# Nanobody mutants against an HxlR family regulator

The target was a DNA-binding HxlR family transcriptional regulator from Actinomycetes.

Target sequence: MSIAIDVVGGKWKLHLMWVLAEGPQRFGQIRRLLTGVSEKVLAENLRHLEAAGVVHREIYPEIPPRVEYSLTPRGEELSEALSALEAWGDKHRDHVLSCELSTA

Starting nanobody: EVQVVESGGGLVQPGGSLRLSCAASGFGNFGLDVILGWYRQAPGNQHERVAIIFDDGTTFYPDSVKGRFTISRDNAKNTGYLQMNSLKSEDTAVYYCAAWDIKDDTKVYWGQGTQVTVSS

Folding the sequences together gives this model.
């Protein structure tokens, strides 16, 4: 299993990478963009991506205090790699679906 | 329900010390989600931020209190503290504890305030 798959594995981590590719986001903003994710699951996934060095958590001591999540430089590299994989999937979607799913 | 309650205020002479406590209850995960702050308001003045402590222990202070005041937290007790040393008459105010949940940045939970009076 590659290290990249271990980092982004699971239902929500790829969606998180896509949301954060748009720029820094607060927790509530991310949750609204990821329809169906629970607060607990979102928090766990953000902590995992932060621990992996892919997501950065920035704090701002204003009134009220603000916390934002963004991609690190390592996370940006991973996001680019994932975009290329997504583009390949989009390009070949009809062929792959017509060939593999029909043999079951 | 969420509650924030301050204690520890009182009358003290210039140069003295006080320790304020902020008991925060009703948060689902105080140590991971909650940011605490202390604010003060003297008569005729606007609210002034005195100290803030984030969930990761990072602290911020304005120059007016830096070096004299220390914010801390005990996550096991869901409690924050403000240690105030070298108190001056200018520190006389009502001190408020405020708490925020990082996951819901639209809500601020304020205490009722505790009076600190510094006079000879």
């Amino acid at each position: 299993m590659s290290i990249a798959i271990d980092v982004v594995g699971g239902k929500w981590k790829l969606h998180l990478m896509w949301v954060l590719a748009e720029g820094p986001q607060r927790f509530g903003q991310i949750r609204r963009l990821l329809t169906g994710v629970s607060e607990k699951v979102l928090a766990e996934n953000l902590r995992h991506l932060e621990a992996a060095g892919v997501v950065h958590r920035e704090i701002y001591p204003e009134i009220p205090p603000r916390v934002e999540y963004s991609l690190t430089p390592r996370g940006e590299e991973l996001s680019e790699a994932l975009s290329a994989l997504e583009a390949w999937g989009d390009k070949h979607r009809d062929h792959v679906l017509s060939c593999e799913l029909s043999t079951a | 329900e969420v509650q924030v309650v301050e204690s520890g205020g009182g009358l003290v002479q210039p140069g003295g010390s006080l320790r304020l406590s902020c008991a925060a209850s009703g948060f689902g995960n105080f140590g991971l989600d909650v940011i605490l702050g202390w604010y003060r308001q003297a008569p005729g003045n606007q609210h002034e931020r005195v100290a803030i402590i984030f969930d990761d222990g990072t602290t911020f202070y304005p120059d007016s209190v830096k070096g004299r005041f220390t914010i801390s937290r005990d996550n096991a007790k869901n409690t924050g503290y403000l240690q105030m040393n070298s108190l001056k008459s200018e520190d006389t105010a009502v001190y408020y504890c405020a708490a925020w949940d990082i996951k819901d940045d639209t809500k601020v939970y304020w205490g009722q305030g505790t009076q600190v009076t510094v006079s000879s």

All structures and binding outcomes here were computed, and none came from an assay.

## CDR2 and its neighbouring loops

Relative to the starting nanobody, tyrosine in place of Thr58 and tryptophan in place of Asp105 (numbered sequentially along the chain) weakened the predicted association. These changes added aromatic bulk to CDR2 and CDR3 and removed a negative charge. Neither design could be placed reliably on the target, so no contacts explained the loss.

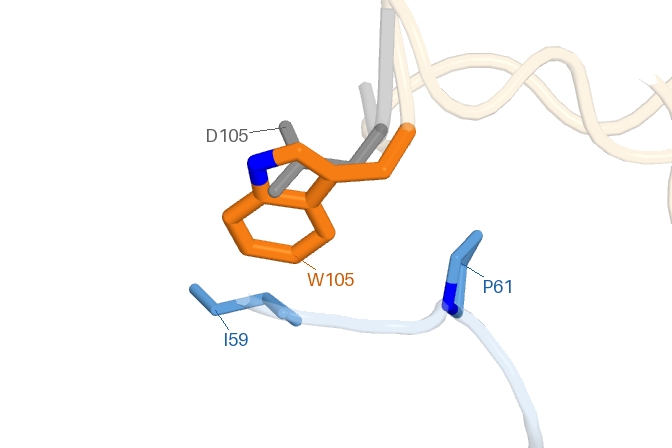
Tryptophan in place of Asp105 near target Ile59 and Pro61, with the old binder laid onto the new pose (old side chain gray, new orange, target residues blue). Throughout, dashed lines are the polar contacts of just the one model drawn; the text counts only contacts that most of the models share.

Threonine in place of Asp56 and tryptophan in place of Phe60 likely diminished binding, according to the model. CDR2 lost an acid and gained a larger ring, but how it met the target remained uncertain.

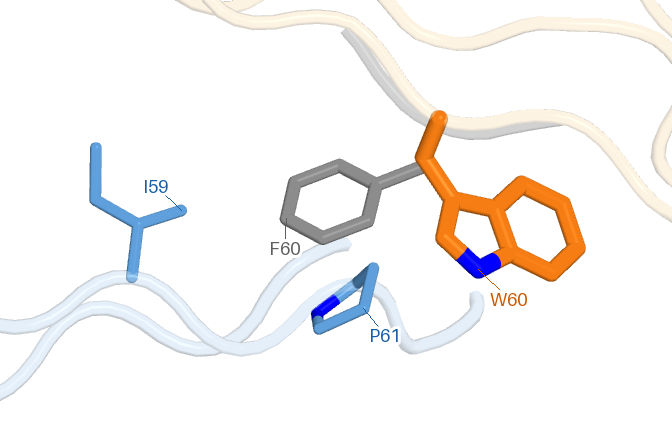
Tryptophan in place of Phe60, with target Ile59 and Pro61.

The model indicated that glutamate in place of Ile35, tyrosine in place of Phe54 and leucine in place of Asp55 weakened the interface. CDR1 gained a charge, while CDR2 lost one and acquired a ring hydroxyl. There was again no dependable structure to interpret.

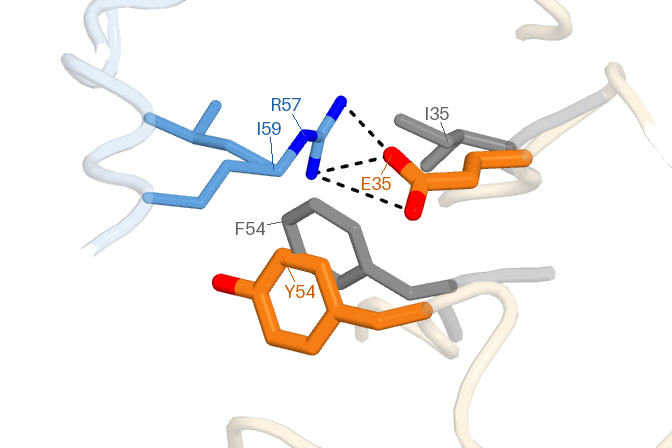
Tyrosine at 54 and glutamate at 35 near target Arg57 and Ile59, with the old binder laid onto the new pose.

The mutant with valine in place of Phe60 and phenylalanine in place of Trp100 was predicted to bind about as well as the start, which remained the current lead. Shrinking these CDR2 and CDR3 side chains together left the binding mode unresolved.

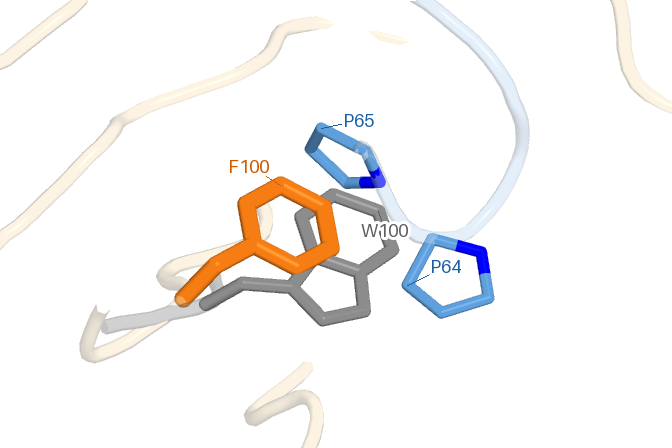
Phenylalanine in place of Trp100, with target Pro64 and Pro65.

## Side chains across the three CDRs

Relative to the current lead, lysine in place of Gly28, leucine in place of Asp33 and phenylalanine in place of Trp100 strengthened the predicted association, and all three were carried forward. The complex now had a credible arrangement. Leu33 in CDR1 rested against target Phe27, and Phe100 in CDR3 lay against target Pro64 and Pro65, while Lys28 had no consistent partner. Leucine plausibly suited a phenyl ring better than aspartate, which is costly to strip of water, although no change was tested alone.

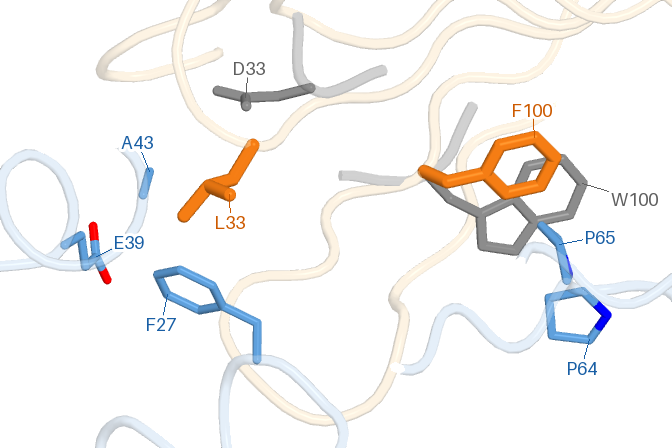
Phenylalanine at 100 and leucine at 33, with target Phe27, Pro64 and Pro65.

Phenylalanine in place of Ile102 and tryptophan in place of Lys103 likely diminished binding in the model. In the lead's CDR3, Ile102 had only grazed target Phe27, Gly28 and Val67, and Lys103 had lain against target Glu39. The mutant's placement was uncertain. Adjacent rings may have crowded the loop, or the positive charge near Glu39 may have mattered.

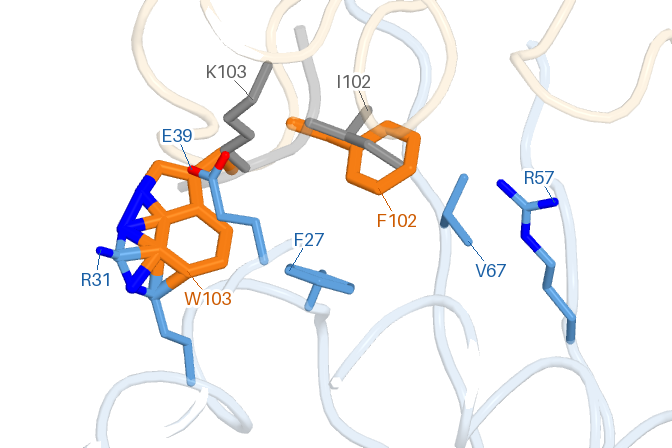
Tryptophan at 103 and phenylalanine at 102, with target Phe27, Glu39 and Val67.

Tyrosine in place of Leu32, tryptophan in place of Leu33 and methionine in place of Phe60 weakened the modelled interface. The original residues had contacted target Lys40, Phe27 and Ile59, respectively, and the mutant had no trustworthy arrangement. Tryptophan may have been too large for the space beside Phe27.

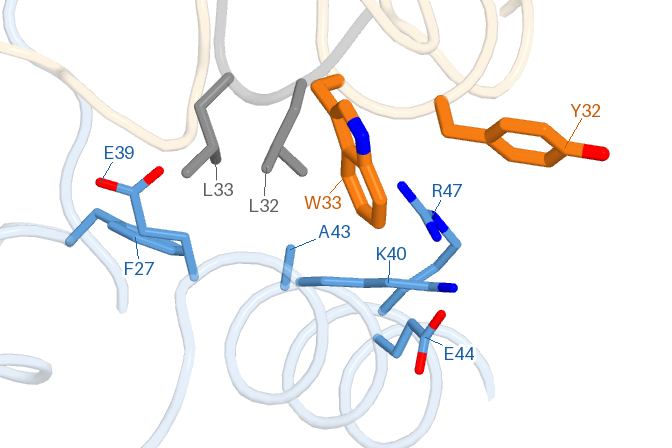
Tryptophan at 33 and tyrosine at 32, with target Phe27, Lys40 and Ala43.

The mutant with lysine in place of Ile52 and glutamate in place of Asp56 was a far weaker predicted binder than the current lead. In CDR2, Ile52 had packed against target Ile59. Asp56 had formed a salt bridge with target Arg57, touched Arg47 and sat near the like-charged Glu50. The mutant could not be positioned with confidence. Putting a charge against nonpolar Ile59 seemed a likely cost, though the longer acid may also have fitted poorly.

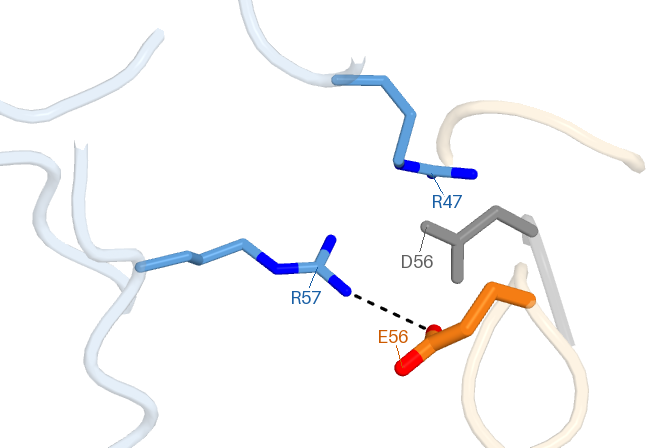
Glutamate in place of Asp56, with target Arg47 and Arg57.

Relative to the current lead, tryptophan in place of Ile35, aspartate in place of Phe54 and isoleucine in place of Val108 weakened the computed association. Phe54 had covered target Arg57, Ile59 and Val67, while Ile35 had brushed Val67 and Val108 had met Pro64. No reliable complex remained. A short carboxylate could pair with arginine, but probably could not replace the ring's broad nonpolar contact.

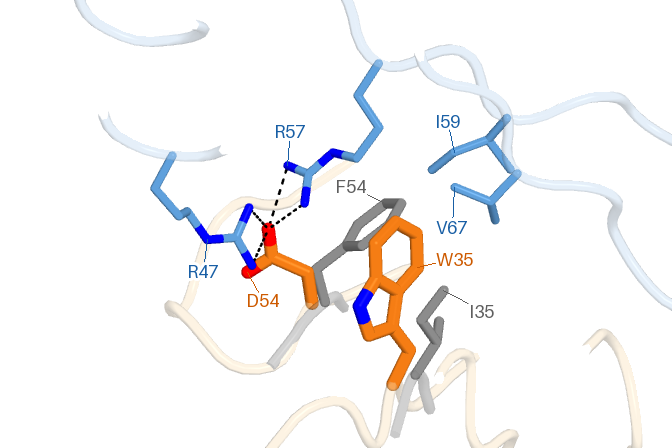
Aspartate at 54 and tryptophan at 35, with target Arg57, Ile59 and Val67.

## Around the target's Pro61–Pro65 loop and Phe27

From the model's assessment, leucine in place of Ile102 and phenylalanine in place of Thr106 likely enhanced binding, and this mutant became the current lead. Where Ile102 had made only glancing contacts, Leu102 settled against target Arg66 and Val67. Phe106 kept threonine's partner, target Pro64, but offered an aromatic face, which generally pairs well with proline.

The nanobody also shifted. Its Leu32, Leu33 and Ile35 gained contacts with target Ala43, Val67 and Pro65, respectively. Leu32 left target Lys40, framework Tyr39 left target Ile63, and framework Arg49 lost a hydrogen bond to the backbone of target Tyr60. The gain may therefore have reflected better nonpolar packing across both CDR1 and CDR3.

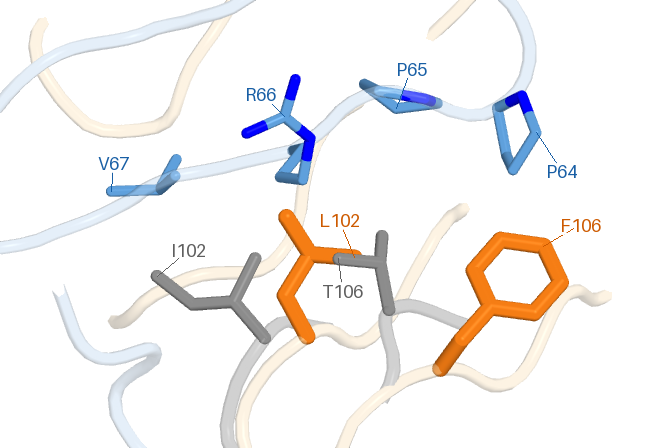
Leucine at 102 and phenylalanine at 106, with target Pro64, Pro65, Arg66 and Val67.

The model indicated that arginine in place of Ile35 and methionine in place of Phe100 greatly weakened the interface. Both original residues had leaned on target Pro65, with Phe100 also covering Pro64. The mutant had no well-defined binding mode, perhaps because the proline pair lost its aromatic partner and faced a bulky charge.

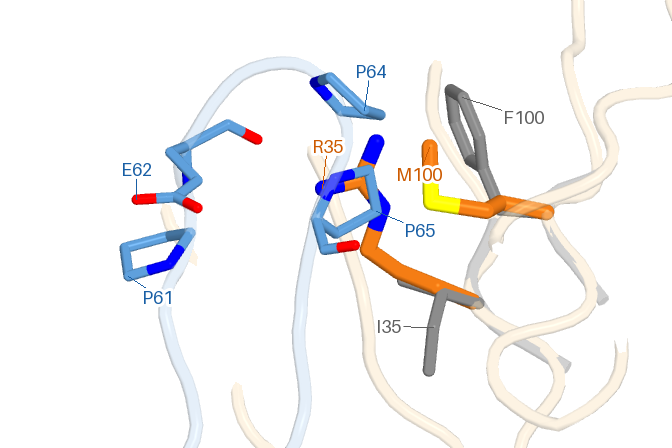
Arginine at 35 and methionine at 100, laid onto the earlier design's pose near target Pro64 and Pro65.

The mutant with tyrosine in place of Ile35 and tryptophan in place of Phe54 was predicted to bind far more weakly than the current lead. Phe54 had nestled among target Ile59, Pro61, Pro65 and Val67, sharing Pro65 with Ile35. The mutant's orientation was unresolved, but enlarging both side chains plausibly overfilled this patch.

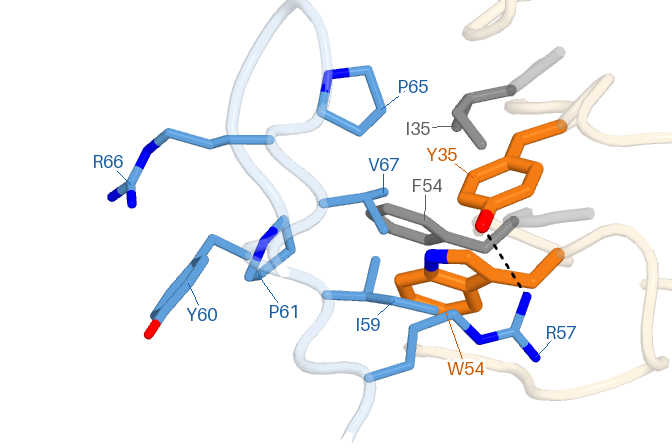
Tryptophan at 54 and tyrosine at 35, with target Ile59, Pro61, Pro65 and Val67.

Relative to the current lead, histidine in place of Lys103 and tryptophan in place of Asp105 sharply weakened the predicted association. Asp105 had formed salt bridges with target Arg26 and Arg32, which Trp105 merely skimmed. His103 stayed against target Glu39 but lost the backbone-to-backbone hydrogen bond with target Gly28. Losing these polar interactions probably cost more than the larger ring returned.

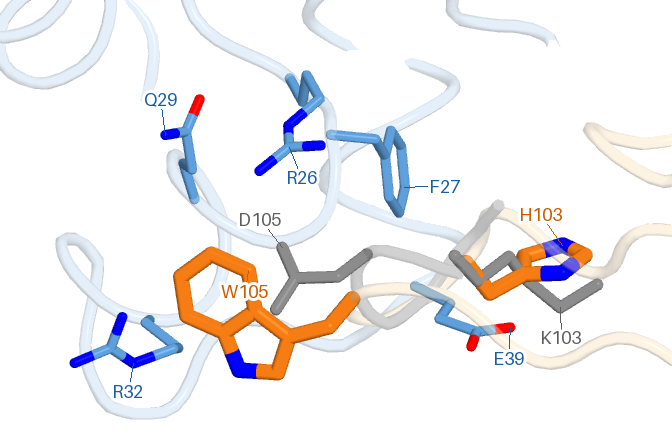
Histidine at 103 and tryptophan at 105, with target Arg26, Arg32 and Glu39.

Isoleucine in place of Phe60 and lysine in place of Leu102 likely diminished binding by a wide margin, according to the model. Ile60 kept target Pro61 but lost Ile59. Lys102 kept target Val67, traded Arg66 for Phe27 and hydrogen-bonded to Tyr69, yet brought its charge close to target Arg57. Repulsion and thinner packing may both have contributed.

As the nanobody shifted, its Asn29 and Leu33 picked up target Glu39, and Leu32 regained Lys40. Leu33 lost target Val67, Ile52 lost Pro65, and Arg49 lost its hydrogen bond to the target's Glu62 backbone.

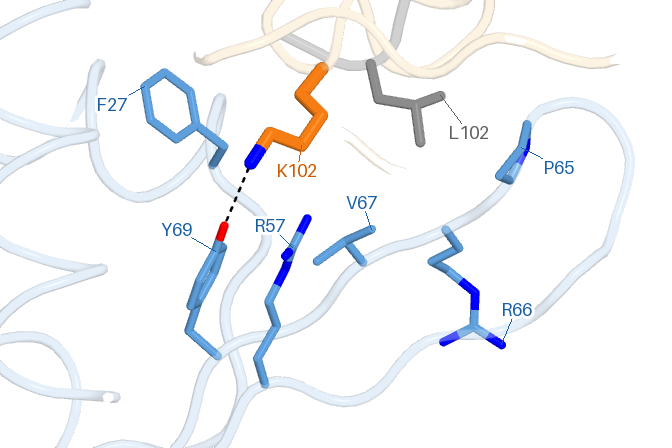
Lysine in place of Leu102, with target Phe27, Arg57, Val67 and Tyr69.

Phenylalanine in place of Leu32 and tyrosine in place of Phe100 strengthened the modelled interface, and both were carried forward. Phe32 retained target Phe27 and Ala43 but no longer touched Glu39, while Tyr100 stayed on target Pro64 and Pro65. The backbone of binder Lys103 exchanged its hydrogen bond with target Gly28 for one with Arg31. Aromatic packing against Phe27 may have helped, but these similar contacts did not clearly explain the gain.

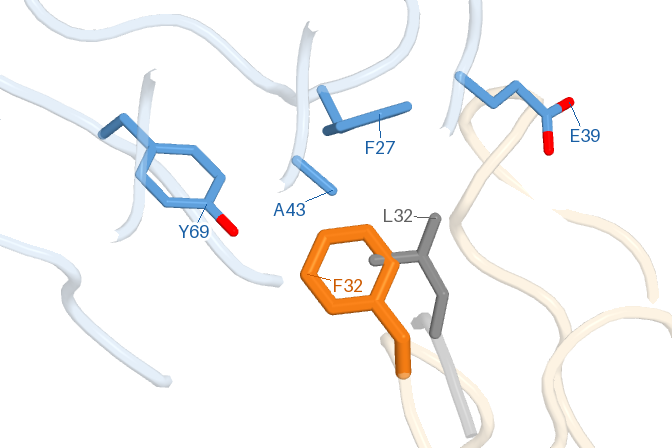
Phenylalanine in place of Leu32, with target Phe27, Glu39, Ala43 and Tyr69.

## The target's Arg57–Ile59 strand and nearby patches

The mutant with tryptophan in place of both Leu33 and Thr58, and leucine in place of Phe60, was a much weaker predicted binder than the current lead. Leu33 had contacted target Phe27 and Val67, Thr58 had touched Ile59, and Phe60 had spanned Ile59 and Pro61. As with the earlier Trp33 mutant, no convincing complex emerged. That suggested limited room at position 33, though both mutants also replaced Phe60.

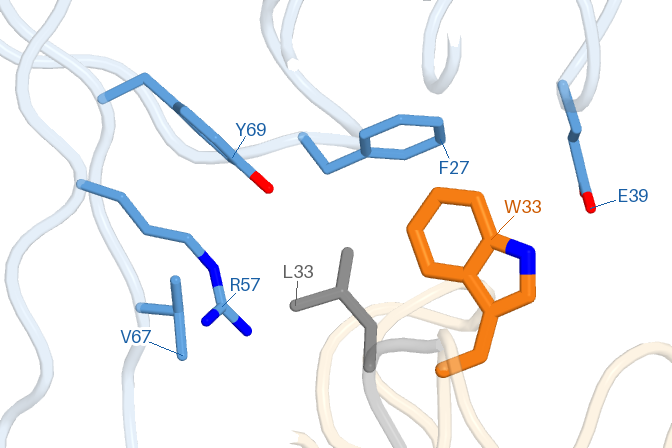
Tryptophan in place of Leu33, laid onto the earlier design's pose near target Phe27 and Val67.

Relative to the current lead, isoleucine in place of Phe32, tyrosine in place of Phe54 and methionine in place of Lys103 greatly weakened the computed association. Ile32 lost target Phe27 and only brushed Lys40, Ala43 and Arg47. Tyr54 held target Ile59 and Pro65 but lost Pro61 and Val67, perhaps because its hydroxyl suited that nonpolar patch poorly. Met103 lay against target Phe27, Arg31 and Glu39 without the backbone hydrogen bond.

Elsewhere, binder Asp104 lost its salt bridge to target Arg31, and Leu33 and Leu102 parted from target Val67 and Arg66, respectively. A new hydrogen bond from Asn29 to target Glu39 apparently did not compensate.

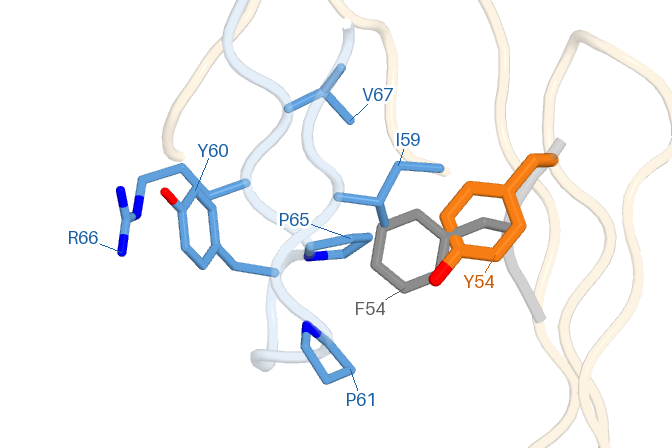
Tyrosine in place of Phe54, with target Ile59, Pro61, Pro65 and Val67.

By the model's account, glycine in place of Asp55, histidine in place of Thr58 and lysine in place of Tyr100 likely diminished binding severely. The changes removed the acid paired with target Arg57, enlarged a neighbour of Ile59 and replaced the ring on Pro64 and Pro65 with a charge. Any could have contributed, and the mutant's placement was too uncertain to separate them.

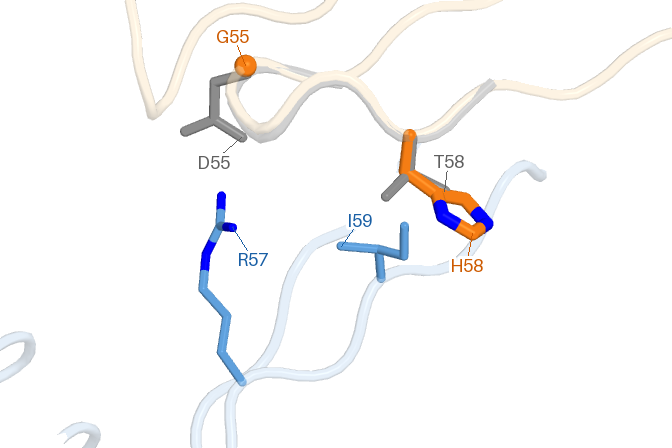
Histidine at 58 and glycine at 55, laid onto the earlier design's pose near target Arg57 and Ile59.

## The whole interface

The best design carried Lys28, Phe32, Leu33, Tyr100, Leu102 and Phe106. It was predicted to bind far better than the start, with moderate confidence in its interface.

Final nanobody: EVQVVESGGGLVQPGGSLRLSCAASGFKNFGFLVILGWYRQAPGNQHERVAIIFDDGTTFYPDSVKGRFTISRDNAKNTGYLQMNSLKSEDTAVYYCAAYDLKDDFKVYWGQGTQVTVSS

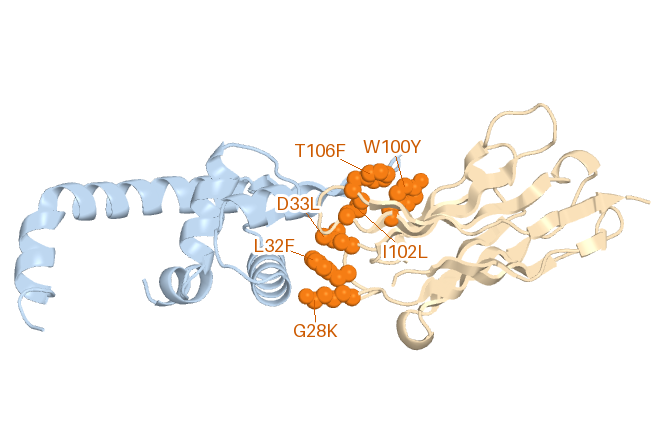
The final complex, with the target pale blue, the nanobody pale orange and side chains differing from the start as orange spheres.

The predictions favored close nonpolar packing on the target's proline-rich loop and flanking strands. Aromatic binder residues at 100 and 106 covered the Pro64–Pro65 pair, Ile35 and Ile52 met Pro65, and Leu102 met Arg66 and Val67. Phenylalanines at 54 and 60 covered target Ile59 and Pro61, while binder Phe32 and Leu33 shared target Phe27.

The favored design also matched the target's arginines with acids: Asp55 and Asp56 for Arg57, Asp104 for Arg31, and Asp105 for Arg26 and Arg32. Binder Lys103 lay beside target Glu39, and framework Arg49 hydrogen-bonded to the target backbone at Pro61 and Glu62.

The predictions disfavored mutants that put charges at nonpolar binder positions 35, 52, 54, 100 or 102, enlarged 33, 35, 54 or 58, or removed the acids at 55, 56 or 105. Because every mutant combined changes, each single-position preference remained an inference.